A phenylalanine sits on a loop of the target, a DUF2188 domain-containing protein from Leifsonia, at a site made of strands and loops rich in acidic residues. Our binder is a 92-residue minibinder. Every structure and binding effect discussed here is computed; none has been measured.

The target sequence: MSEEARQPVTIELFHDFDQRWRAVLQDADSEDIETIVLPPEIDGVRSAVRQVRTKLRGRMLDVGELTPTDESHSIWRGTVQTAVPTS

The starting binder: SSYRELLRRIREPGVTLEEALRRIEEALEDILSEEERRYLRRRFRRIRPGRYTVDVTLERLSRKRYKILVWLIDENGNRHVIAVFFPGRLRQ

Modelled complex:
Amino acid sequence: MSEEARQPVTIELFHDFDQRWRAVLQDADSEDIETIVLPPEIDGVRSAVRQVRTKLRGRMLDVGELTPTDESHSIWRGTVQTAVPTS
Amino acid sequence: SSYRELLRRIREPGVTLEEALRRIEEALEDILSEEERRYLRRRFRRIRPGRYTVDVTLERLSRKRYKILVWLIDENGNRHVIAVFFPGRLRQ
Repeated sequence: MSEEARQPVTIELFHDFDQRWRAVLQDADSEDIETIVLPPEIDGVRSAVRQVRTKLRGRMLDVGELTPTDESHSIWRGTVQTAVPTS
Repeated sequence: SSYRELLRRIREPGVTLEEALRRIEEALEDILSEEERRYLRRRFRRIRPGRYTVDVTLERLSRKRYKILVWLIDENGNRHVIAVFFPGRLRQ
């Protein structure tokens, strides 16, 4: 890769028609970096948030509070930042 | 036709569920996959017969991603999201 790796700064979480939850990481310019498709047994937003936090913590990324973007509650958005190691 | 023209055609008030579904499927023919269309039809089968106003909203999420909401407005004016789609790109 001739370009530097893009740093994720936001995440969007949504439940698609195929009943799979998806999380999309975005950079500071709101460009998509990566889509994470969650396991099919994840069936609600609380479980999806926990799964995403767990997956990203393993990559040294902390996810902030995820909140709905509008009244439809179709997309949840939050911040992402590099995890601070526990001393 | 332009995307705004398609939305205008969908939004006619006071139609039956059968007509609402037909209009949505026709308007979104080049946007939704066959699997997405089957899902939409399943969602419509669970709605009580009646007269509805159809609305479709589209939001661009990124360069290549979109959100489409299919709304029905019942006779009492209550808005209901009956389907949400996240297509990777729009086709004209």

That phenylalanine is the target's F17, and the binder's second helix rests against it through E35, E36 and Y39. Each step makes one change to the incumbent, the best design so far.

We begin with L61A. The binder's L61, on strand 2, packs against the target's I75. Which way does the change shift affinity? Downward, and by a lot, according to the prediction. The variant has no reliable bound arrangement. Alanine probably leaves the target's isoleucine without a nonpolar partner large enough to reach it.

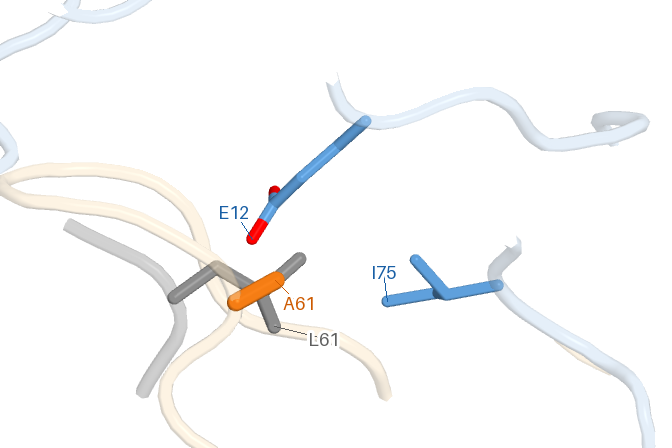
L61A overlaid on the earlier design's pose near target E12 and I75, with the old side chain gray, the new one orange and target residues blue. In every panel, a dashed line is a polar contact in that particular model; the text goes by what most predictions agree on, which may be fewer bonds.

W71V changes a binder tryptophan on strand 3 that only grazes the target's E71 and S72. Would this variant bind less well than the incumbent? No, it is predicted to bind better, and it becomes the incumbent. The valine makes no lasting contact, but elsewhere the binder's Y3 now packs against target S30 and E31 and hydrogen-bonds to E31. Removing a bulky ring may let the binder settle differently, so the benefit seems indirect.

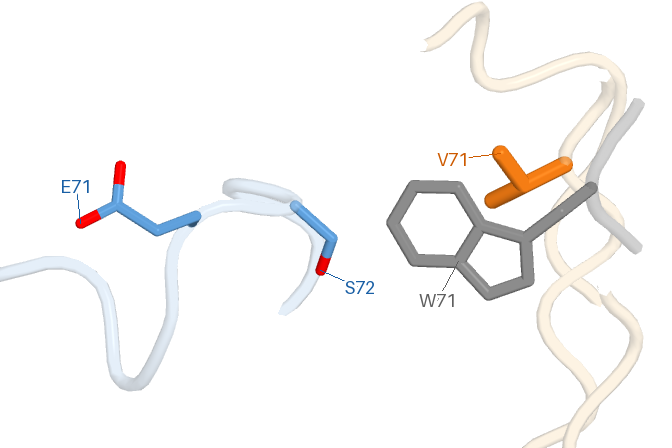
W71V beside target E71 and S72.

The binder's R65, on strand 3, forms salt bridges with target E12 and D32 and packs against V24 and D32. Would R65Q be expected to raise or lower binding? Lower it sharply, most likely. The modelled complex no longer has a dependable geometry. Glutamine can donate hydrogen bonds, but it is shorter and neutral, and presumably cannot hold two carboxylates as arginine does.

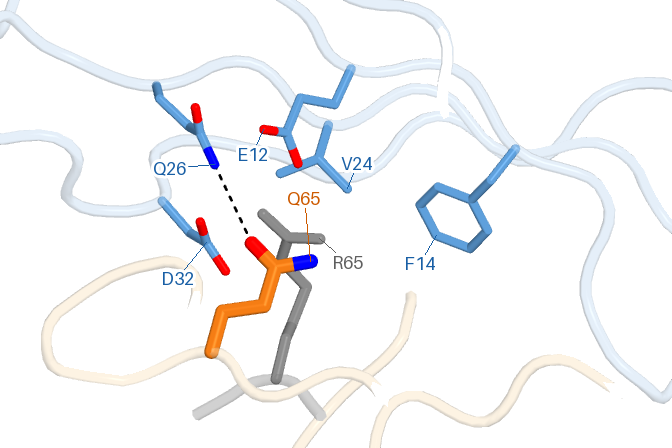
R65Q among target E12, F14, V24, Q26 and D32.

Y3F removes the hydroxyl from the binder's loop tyrosine that packs against target S30 and E31 and hydrogen-bonds to E31. Can you tell me whether it is predicted to be an improvement? No, the two are roughly equal, and Y3 stays. Phenylalanine keeps the packing and loses the hydrogen bond, while the binder's R4 gains one to target T69. Either the hydroxyl contributes little or the new bond makes up for it.

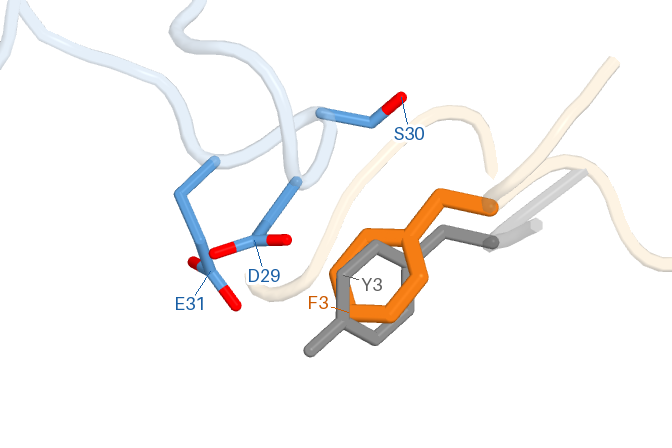
Y3F with target D29, S30 and E31.

F85Y adds a hydroxyl to the binder's F85, which sits on strand 4 and packs against target F17. In which direction does affinity move? Steeply downward, in the prediction. Tyrosine still lies against F17, so the contacts do not explain the loss. Perhaps this spot has no room or bonding partner for a polar tip.

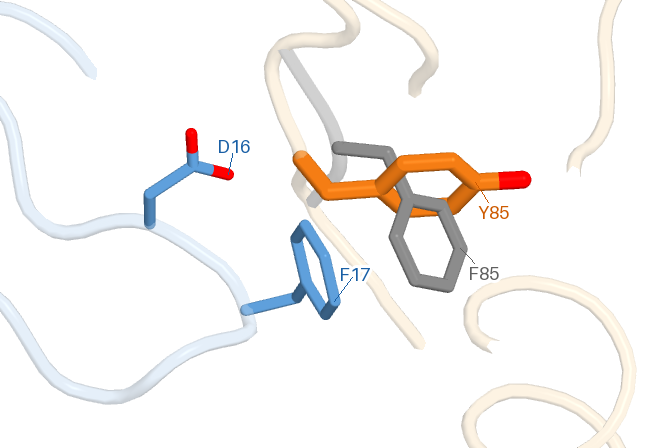
F85Y next to target D16 and F17.

In the incumbent, the binder's loop residue R4 forms a salt bridge with target E12 and lies near the like charge of target R77. Would R4K bind less well? No, it is expected to bind about as well, and R4 is retained. Lysine loses the bridge and remains near R77. This salt bridge apparently adds little, perhaps because repulsion nearby offsets it.

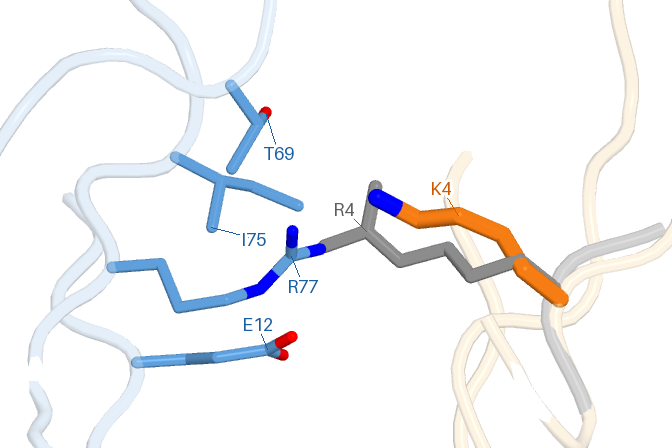
R4K near target E12, T69, I75 and R77.

The binder's S2, in the same loop, just brushes target D29 and S30. Should S2N raise or lower binding? Neither; it would likely leave binding unchanged, so the incumbent stands. Asparagine brushes the same two residues just as lightly. At the fringe of the interface, one small polar side chain seems as good as the other.

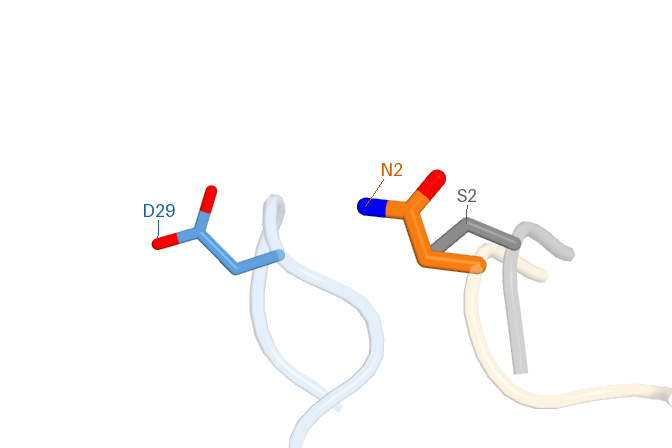
S2N beside target D29.

S62Y replaces a serine on the binder's strand 2 that hydrogen-bonds to target D32. Is this predicted to improve on the incumbent? No, it is a long step backward. No convincing placement on the target emerges. Both residues carry a hydroxyl, but tyrosine holds it far from the backbone, on a ring that probably does not fit here.

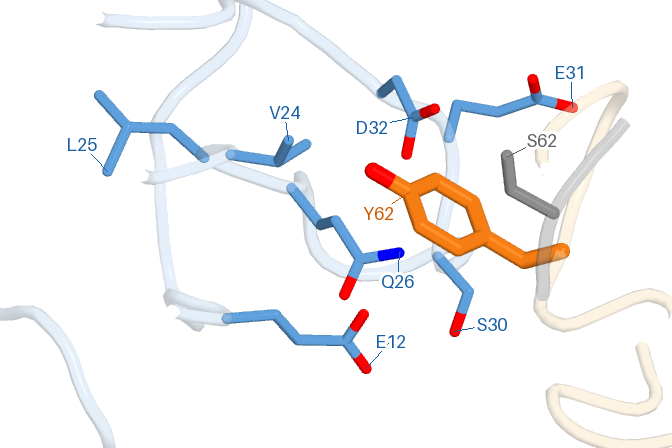
S62Y overlaid on the earlier design's pose, with target E12, V24, L25, Q26, S30, E31 and D32.

The binder's F86, in the loop after strand 4, packs against target F14, D16 and I75. Which way does F86N send affinity? Downward; it likely drops a great deal. Asparagine still touches F14 and makes a backbone hydrogen bond with D16, but the packing against D16 and I75 is gone. A small amide seems a poor substitute for a ring that spans two hydrophobic target residues.

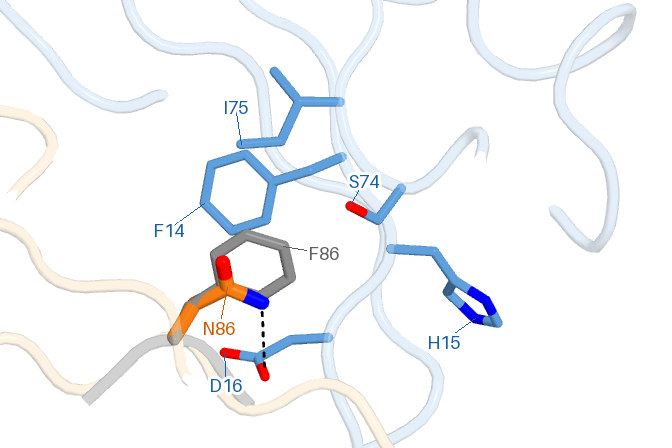
F86N among target F14, H15, D16, S74 and I75.

R65E returns to the binder arginine that bridges target E12 and D32. Would this variant bind less well than the incumbent? Yes, far less well by prediction. Its position on the target becomes uncertain. A carboxylate between two others should repel them, and since neutral glutamine also fares badly, losing arginine's charge and reach is probably damaging enough by itself.

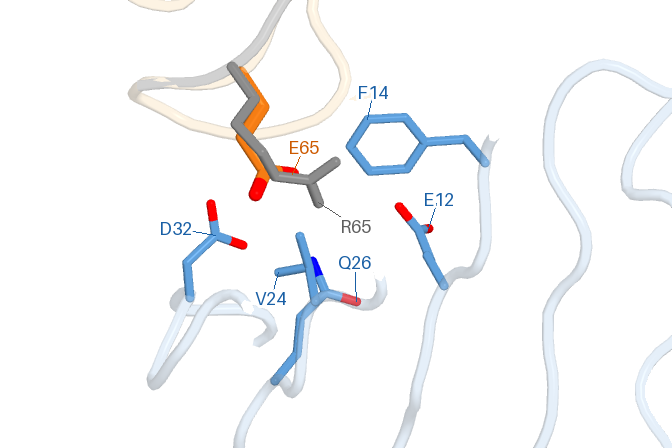
R65E overlaid on the earlier design's pose, with target E12, F14, V24, Q26 and D32.

F85E puts an acid in place of the binder ring that packs against target F17. Would you expect binding to rise or fall? It most likely falls a long way. The calculation yields no trustworthy complex. Glutamate gives up the aromatic surface and brings negative charge near target D16. Together with the tyrosine result, this suggests that the position needs a wholly nonpolar side chain.

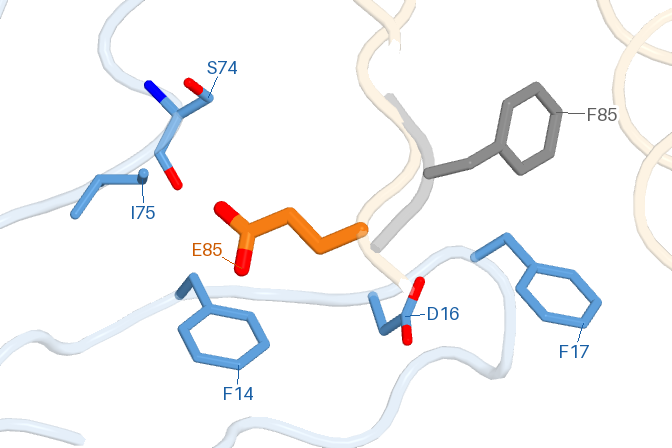
F85E overlaid on the earlier design's pose, with target F14, D16, F17, S74 and I75.

L61H revisits the binder leucine that rests on target I75. Would you say it is predicted to be an improvement? No, it is a large setback. Histidine packs against target I75 and E12 and hydrogen-bonds to E12, and the binder's R63 gains packing against target E31. However, the binder's Y3 loses its hold on E31, and R4 its bridge to E12. New contacts need not mean a better design. With alanine also unfavorable, leucine's size and nonpolar shape both appear to matter.

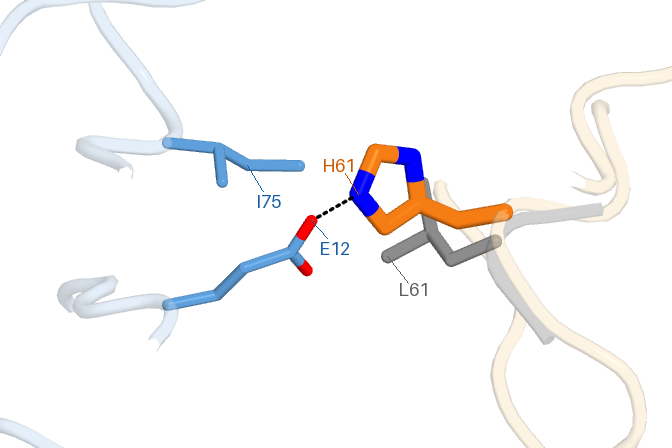
L61H with target E12 and I75.

S62T adds a methyl group to the binder serine that hydrogen-bonds to target D32. Where does affinity go? Downward; it likely drops, though less than with tyrosine. Threonine keeps the hydrogen bond and also packs against D32, while the binder's Y3 loses its packing against target S30. Both replacements are larger than serine and the larger one fares worse, which suggests that space is tight.

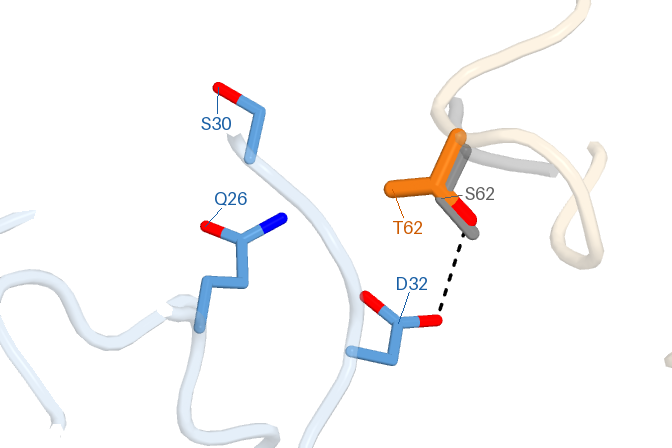
S62T near target Q26, S30 and D32.

The binder's L69, on strand 3, packs against target S72. Would L69I bind less well than the incumbent? No, about as well in the prediction, and the leucine stays. Isoleucine makes only glancing contact with target D70, S72 and S74. Close packing at this position therefore seems to count for little.

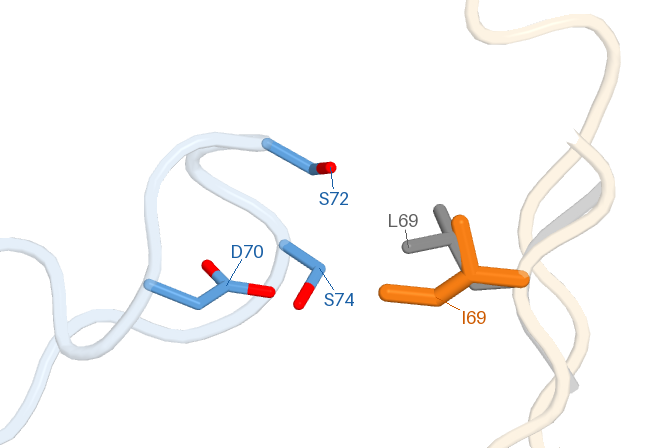
L69I beside target D70, S72 and S74.

K67R changes a lysine on the binder's strand 3 that forms a salt bridge with target D70, hydrogen-bonds to S72 and S74, and packs against I75. Would it be expected to raise or lower binding? Raise it greatly, most likely, and this variant becomes the incumbent, with V71 carried along. Arginine has the same partners, so their identity does not explain the gain. Its broad, flat guanidinium group may engage the carboxylate and both serines with better geometry than lysine's single amino group can.

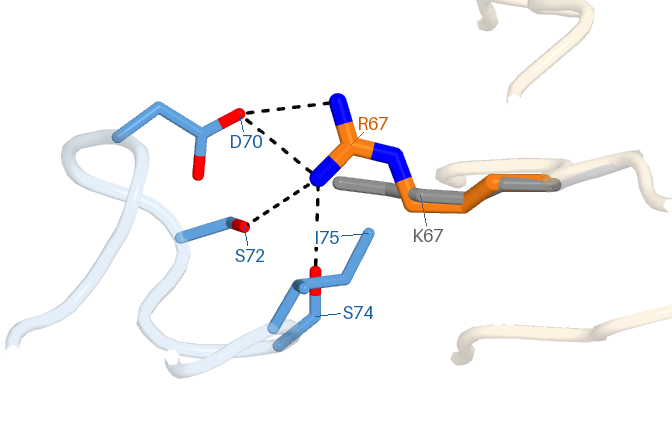
K67R among target D70, S72, S74 and I75.

V84L lengthens a side chain on the binder's strand 4 that packs against target S74. Can you tell me whether it is predicted to beat the incumbent? No, it falls far behind. Leucine still packs against S74, and the binder's R79 gains contact with target E71. But the binder's R67 loses its hydrogen bond to target S72, and F86 its packing against S74. The extra bulk probably pushes this target loop away from those neighbors.

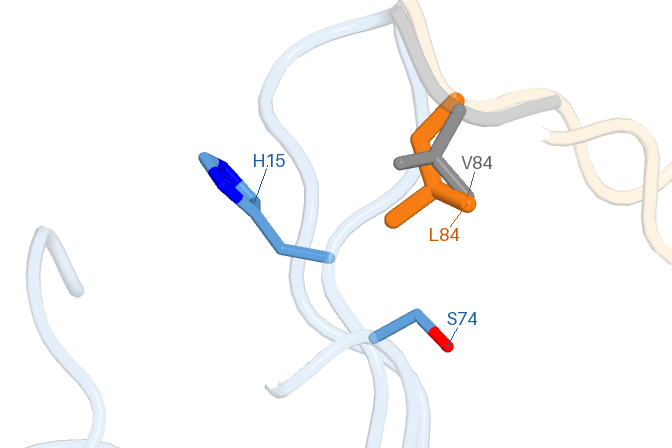
V84L next to target H15 and S74.

The best design overall carries W71V and K67R. It is predicted to bind far better than the starting binder, and its interface is modelled with confidence.

Its sequence: SSYRELLRRIREPGVTLEEALRRIEEALEDILSEEERRYLRRRFRRIRPGRYTVDVTLERLSRKRYRILVVLIDENGNRHVIAVFFPGRLRQ

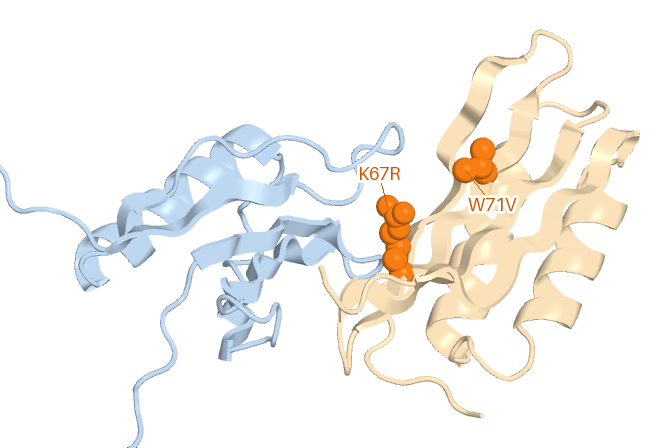
The whole final complex, with the target pale blue, the binder pale orange and the side chains that differ from the start as orange spheres.

So what does this target want from a binder? The predictions favor two arginines on strand 3: R65 to bridge target E12 and D32, and R67 to engage target D70, S72 and S74. Around them they favor nonpolar side chains of the right size, with L61 against target I75, F85 against F17, and F86 across F14 and I75. Binder positions 62 and 84 do best kept small, as serine by target D32 and valine by target S74, and valine is preferred to tryptophan at binder position 71. Positions 2, 3, 4 and 69 of the binder tolerate the conservative changes tried.

The predictions argue against removing or reversing the charge at binder position 65, shrinking L61, introducing polar groups at 61, 85 or 86, and adding bulk at 62 or 84, even when the replacement keeps an old contact or makes a new one.